Biochemist: The target is a VOC family protein from Micrococcales: MFEPIGGFSGFSVRSARATRQFYRDVLGLDVRPHGYGTFVTLPGGNTVFFYPKGARHRPADFTILNLVVPDIDAAVDALASRGVEFQHYPHTDAKGIQRGLASGRGPDQSWFTDPSGNILSVLVDDAGGDGTR

The starting minibinder is: GEREAAKAGLLSLRRFLLAMDGTPFTLEETLDVADVYTDDWDDDPEVSEERRQAFRNVRALAAEEIEAAR

Here is the predicted structure of the unmutated complex.
């Protein structure tokens, strides 16, 4: 019988120190070193794990971590004030925000990179983005 | 001894990277990662000096093996 009792996702980074500083100090997340890597605890108690692989690190071309926030403008403004530069796509506004809730086409969402070029997002989900189901 | 511990540490790092990445790292790639760890831990108060020195030994062994293979 297959019955997992937990889980976490993982990704590589270029430098563990720069990444811990970013996730802890810029994103405000709880980081805990573990062996050769680092666990990050997300709101709600789920974890992700990263490990450095130096110059061999190649960032994925997709979002590796989505952070759910209550207010997209407040989140973007706060992260920008901490030095985050947001991505600009054809469907994002001047702040880099895709305004999906007003258009009925998905969440309000904005994308940025960590120090290793991994793509993250912050988002507000439309219908109970509280994560209950 | 210390050299046997460094060999075990280097093997441990290479096995970890293989497990996480799914492909083998060369000694040069492993040394690059070891340099990152050394840099990372140099002034981290949560890392003991004993652990720092053990890892410096792993790095030194990797560098020796690269030079010996040239």
């Amino acid at each position: 019988m297959f019955e997992p009792i937990g889980g976490f996702s993982g990704f590589s980074v270029r430098s563990a120190r720069a990444t811990r500083q970013f996730y802890r100090d810029v994103l405000g997340l709880d980081v805990r070193p573990h062996g050769y890597g680092t666990f990050v605890t997300l709101p709600g108690g789920n974890t992700v794990f990263f490990y450095p692989k130096g110059a061999r690190h190649r960032p994925a071309d997709f979002t590796i971590l989505n952070l759910v926030v209550p207010d997209i403008d407040a989140a973007v403004d706060a992260l920008a004030s901490r030095g985050v530069e947001f991505q600009h796509y054809p469907h994002t506004d001047a702040k880099g925000i895709q305004r999906g809730l007003a258009s009925g086409r998905g969440p309000d969402q904005s994308w940025f990179t960590d120090p290793s070029g991994n793509i993250l997002s912050v988002l507000v989900d439309d219908a109970g983005g509280d994560g209950t189901r | 001894g210390e050299r046997e511990a460094a060999k075990a540490g280097l093997l441990s790092l290479r096995r970890f990277l293989l497990a996480m990445d799914g492909t083998p790292f060369t000694l040069e790639e492993t040394l690059d990662v070891a340099d990152v760890y050394t840099d990372d831990w140099d002034d981290d108060p949560e890392v003991s000096e004993e652990r720092r020195q053990a890892f410096r030994n792993v790095r030194a062994l990797a560098a020796e093996e690269i030079e010996a293979a040239r």

Structural biologist: All structures and binding outcomes here are computed predictions, not measurements.

Biochemist: With that binder as the baseline, what do F16N in helix 1 and Y37F in helix 2 do?

Structural biologist: Predicted binding is weaker. Binder F16 nestles among target Y36, F49 and Y51, while binder Y37 touches target Y36 and P52 and hydrogen-bonds to the former's backbone. The variant cannot be placed reliably. Losing F16's ring may be costly, but this round doesn't separate the changes.

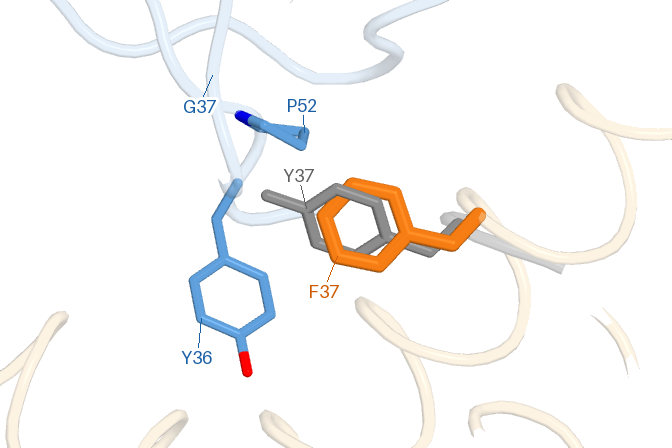
Y37F laid onto the baseline pose, with the old side chain gray, the new one orange, and target Y36, G37 and P52 blue. In every panel, a dashed line is a polar contact in that particular model; the text counts only contacts that most of the models share.

Biochemist: What about Y37Q, with Q53E in helix 3?

Structural biologist: The prediction is about level, so the baseline stays. Binder Q37 still touches target Y36 but loses the hydrogen bond and target P52. Binder V33 and W41 pick up contacts with target P52 and Y36 respectively, perhaps compensating. Binder position 53 has no steady contact either way.

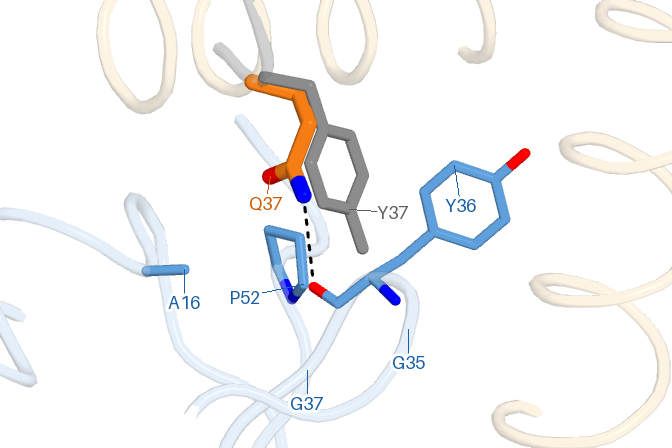
Y37Q near target G35, Y36 and P52.

Biochemist: And L17E, in helix 1?

Structural biologist: It comes out behind in the prediction. Binder L17 rests against target Y51, and the variant's placement is uncertain. A charged carboxylate probably suits that aromatic surface less than leucine does.

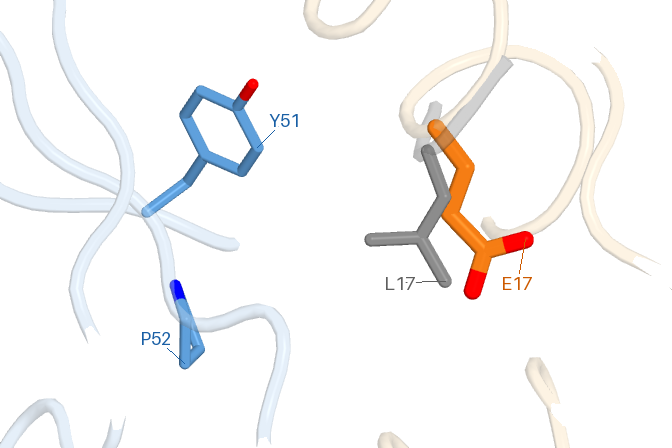
L17E beside target Y51 and P52.

Biochemist: How does D21Y fare, further along that helix?

Structural biologist: It is computed to be strongly unfavorable. Binder D21 forms salt bridges with target K53 and R56. No dependable pose emerges with tyrosine, whose bulky, neutral ring presumably cannot replace that charge pairing.

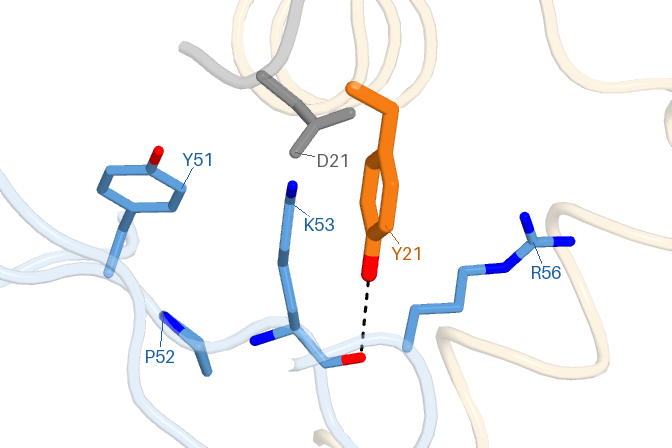
D21Y with target Y51, P52, K53 and R56.

Biochemist: What happens with L17R plus D32L in helix 2?

Structural biologist: Predicted binding is much weaker. In the baseline, L17 touches target Y51 and D32 hydrogen-bonds to the backbone of target A55. Arginine adds positive charge near a basic patch, and leucine's side chain cannot hydrogen-bond. Either could matter, but the new contacts are unresolved.

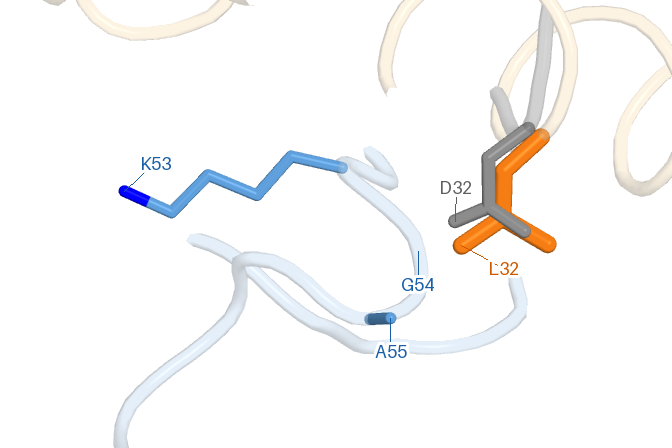
D32L laid onto the baseline pose, near target K53, G54 and A55.

Biochemist: And the loop changes T23W and E46M?

Structural biologist: Together they are predicted to impair binding severely. Binder T23 hydrogen-bonds to target R56, whereas binder E46 only grazes target P33. Replacing the small polar threonine seems the likelier cause, though neither change is isolated and the variant has no trustworthy pose.

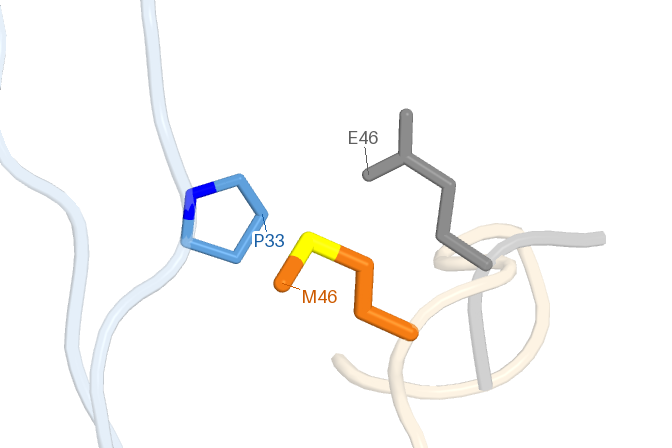
E46M near target P33.

Biochemist: What does D43S do in helix 2?

Structural biologist: Predicted binding hardly moves, and the change isn't kept. The salt bridge to target R17 becomes a hydrogen bond from serine, suggesting that a neutral polar group suffices here.

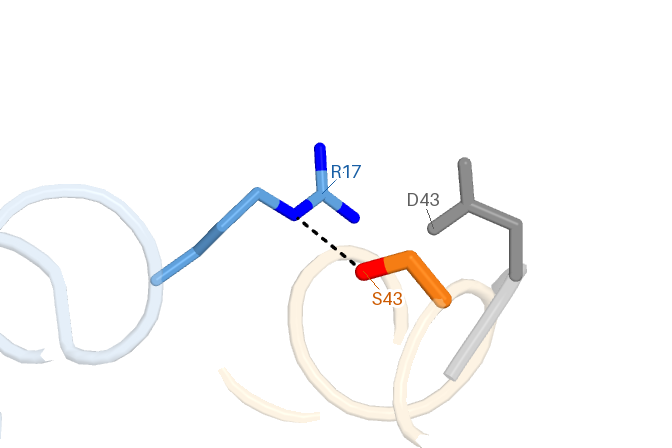
D43S beside target R17.

Biochemist: How about S12Y in helix 1 with D39Q in helix 2?

Structural biologist: That pair comes out behind in the prediction. Binder S12 hydrogen-bonds to target Y36, and binder D39 just brushes target R17. Tyrosine might crowd the former site, while glutamine removes a charge near the latter. Without a reliable pose, both remain guesses.

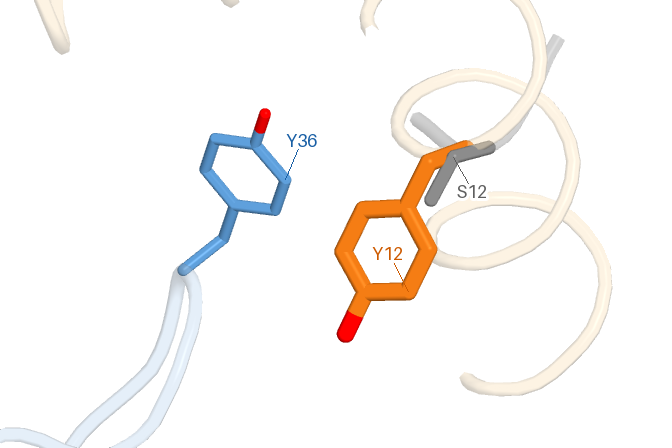
S12Y beside target Y36.

Biochemist: And F25W with D44Q, both in loops?

Structural biologist: They are computed to be roughly neutral, so the baseline stands. Like phenylalanine, binder W25 lies against target K53 and R56. Binder position 44 trades its salt bridge with target R20 for packing against R20 and P33. Binder D21 gains a hydrogen bond to target Y51, but binder D21, T23 and P24 lose their polar links to target R56. Gains and losses may cancel.

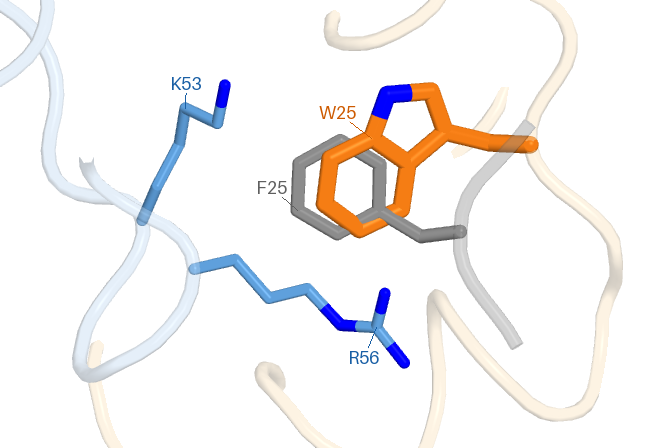
F25W with target K53 and R56.

Biochemist: What about T23E, in the loop after helix 1?

Structural biologist: Predicted binding is essentially unchanged, and threonine stays. The hydrogen bond to target R56 becomes a salt bridge, and binder D21 gains a hydrogen bond to target Y51. The cost of stripping water from a charge may offset those gains.

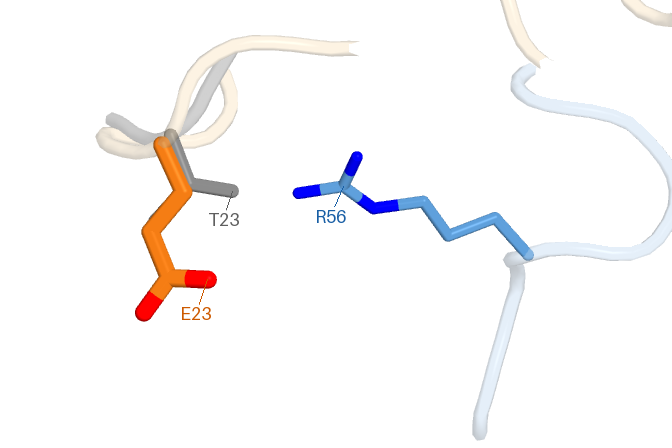
T23E beside target R56.

Biochemist: How does E29R in helix 2 compare?

Structural biologist: It is predicted to impair binding. Binder E29 lies against target R56 and forms a salt bridge with it. The variant's pose is uncertain, but reversing the charge plausibly turns attraction into repulsion.

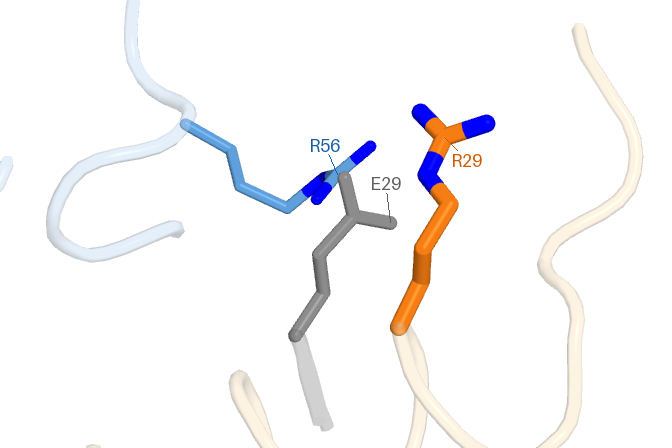
E29R near target R56.

Biochemist: What comes of D44N in the loop with F55M in helix 3?

Structural biologist: Predicted binding is stronger, and this becomes the baseline. Binder N44 gives up the salt bridge to target R20 and has no steady contact, while binder M55 skims target Y36 as phenylalanine did. Binder V36 and D39 gain hydrogen bonds to the backbone of target A16 and R17 respectively. Binder Y37 and D40 lose their bonds to the target backbone, and Y37 also leaves target P52. These mixed shifts don't clearly explain the gain.

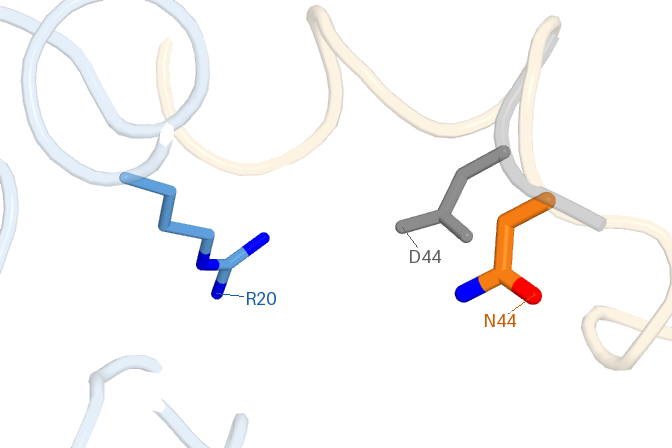
D44N near target R20.

Biochemist: From there, what do V36D and D43S do in helix 2?

Structural biologist: They come out far ahead in the prediction, and both are carried forward. Binder V36 touches target S15 and bonds backbone to backbone with target A16. Aspartate keeps the S15 contact and also bonds to A16's backbone, plausibly because a carboxylate suits the exposed amides at a helix's start. Binder position 43 swaps its salt bridge with target R17 for a hydrogen bond to target R20.

Binder D39 now forms a salt bridge with target R17 instead of bonding to its backbone, binder Y37 regains its lost contacts, and binder L17 leaves target Y51. D43S alone was neutral, which points toward V36D, although that was on a different baseline.

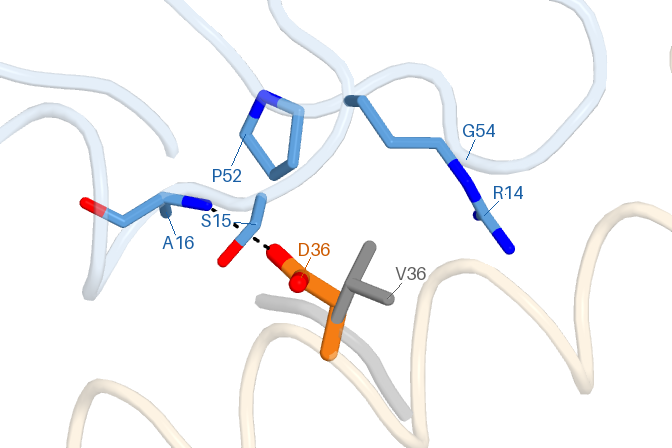
V36D among target R14, S15, A16, P52 and G54.

Biochemist: What about F16L in helix 1 with Y37M in helix 2?

Structural biologist: The pair is computed to be highly unfavorable and is dropped. Binder L16 keeps target Y36 but loses F49 and Y51. Binder M37 touches target G35 and Y36, losing P52 and the backbone hydrogen bond. The pose shifts: binder L17 and M20 meet target Y36, binder S12 and L13 lose their hydrogen bonds to it, and binder D21 loses its salt bridge to target R56. The F16 ring may hold the binder in register, though its role isn't isolated.

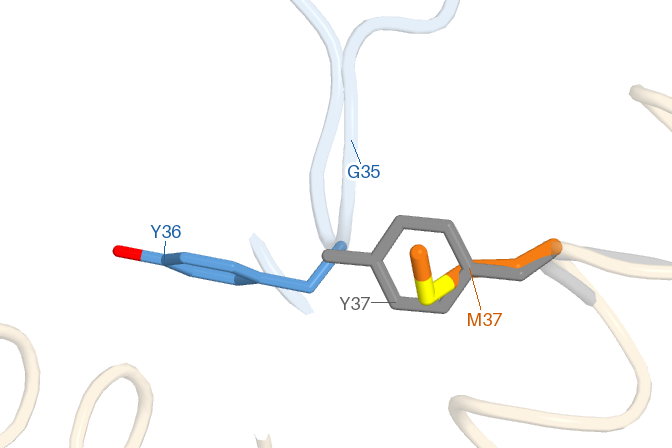
Y37M near target G35 and Y36, with the old binder laid onto the new pose.

Biochemist: And Y37L alone?

Structural biologist: It is predicted to improve binding and joins the baseline. Leucine keeps tyrosine's contacts with target Y36 and P52 without the hydrogen bond, and binder V33 now reaches target P52 too. A compact nonpolar side chain may let helix 2 settle more snugly.

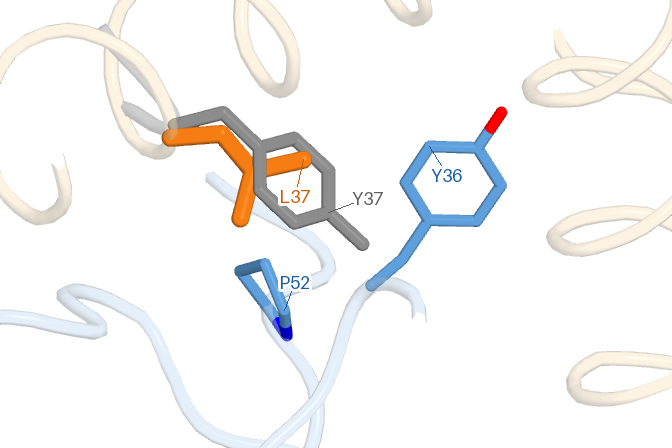
Y37L with target Y36 and P52.

Biochemist: What does F25D do, in the loop before helix 2?

Structural biologist: It falls far behind in the prediction, so phenylalanine stays. Binder F25 lies against target K53 and R56, and the variant cannot be placed with confidence. Since tryptophan was tolerated alongside D44Q, this spot probably needs a broad ring against those long side chains more than another negative charge.

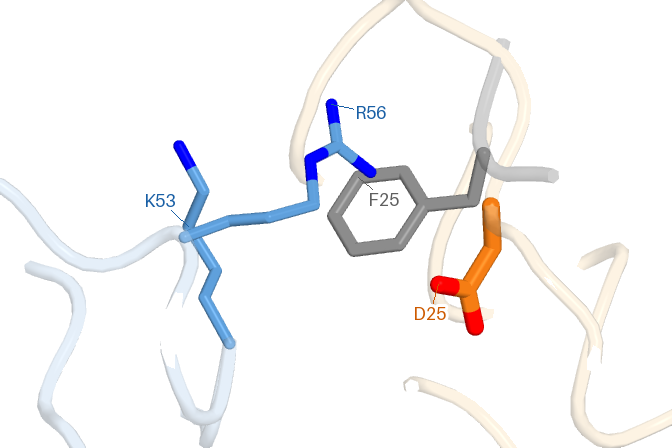
F25D near target K53 and R56.

Biochemist: Which design is best overall?

Structural biologist: The one carrying V36D, Y37L, D43S, D44N and F55M. Its predicted binding is much stronger than the start's, and its interface is modelled confidently.

Its sequence is: GEREAAKAGLLSLRRFLLAMDGTPFTLEETLDVADDLTDDWDSNPEVSEERRQAMRNVRALAAEEIEAAR

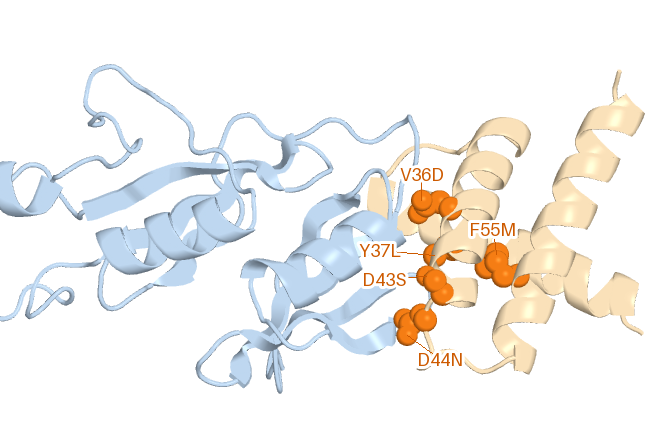
The final complex, with the target pale blue, the binder pale orange, and side chains that differ from the start as orange spheres.

Biochemist: So what does this target want from a binder?

Structural biologist: The predictions favor a nonpolar center flanked by acidic and polar groups. Binder L13, F16 and M20 cover the aromatic patch of target Y36, F49 and Y51, while binder V33 and L37 meet target P52. Leucine does better than tyrosine at binder position 37.

On one flank, target K53 and R56 are best served by acids at binder positions 21 and 29, an aromatic ring at 25, and a polar residue at 23. On the other, the favored design sets binder D36 against target S15 and A16, with binder D39 and D40 pairing with target R17 and R20. Binder positions 43 and 44 can be neutral and polar.

The predictions argue against a charge at binder position 17, tyrosine at 21, aspartate at 25 and arginine at 29. Less certainly, since those changes came in pairs, they also disfavor shrinking binder F16 or putting large rings at positions 12 and 23.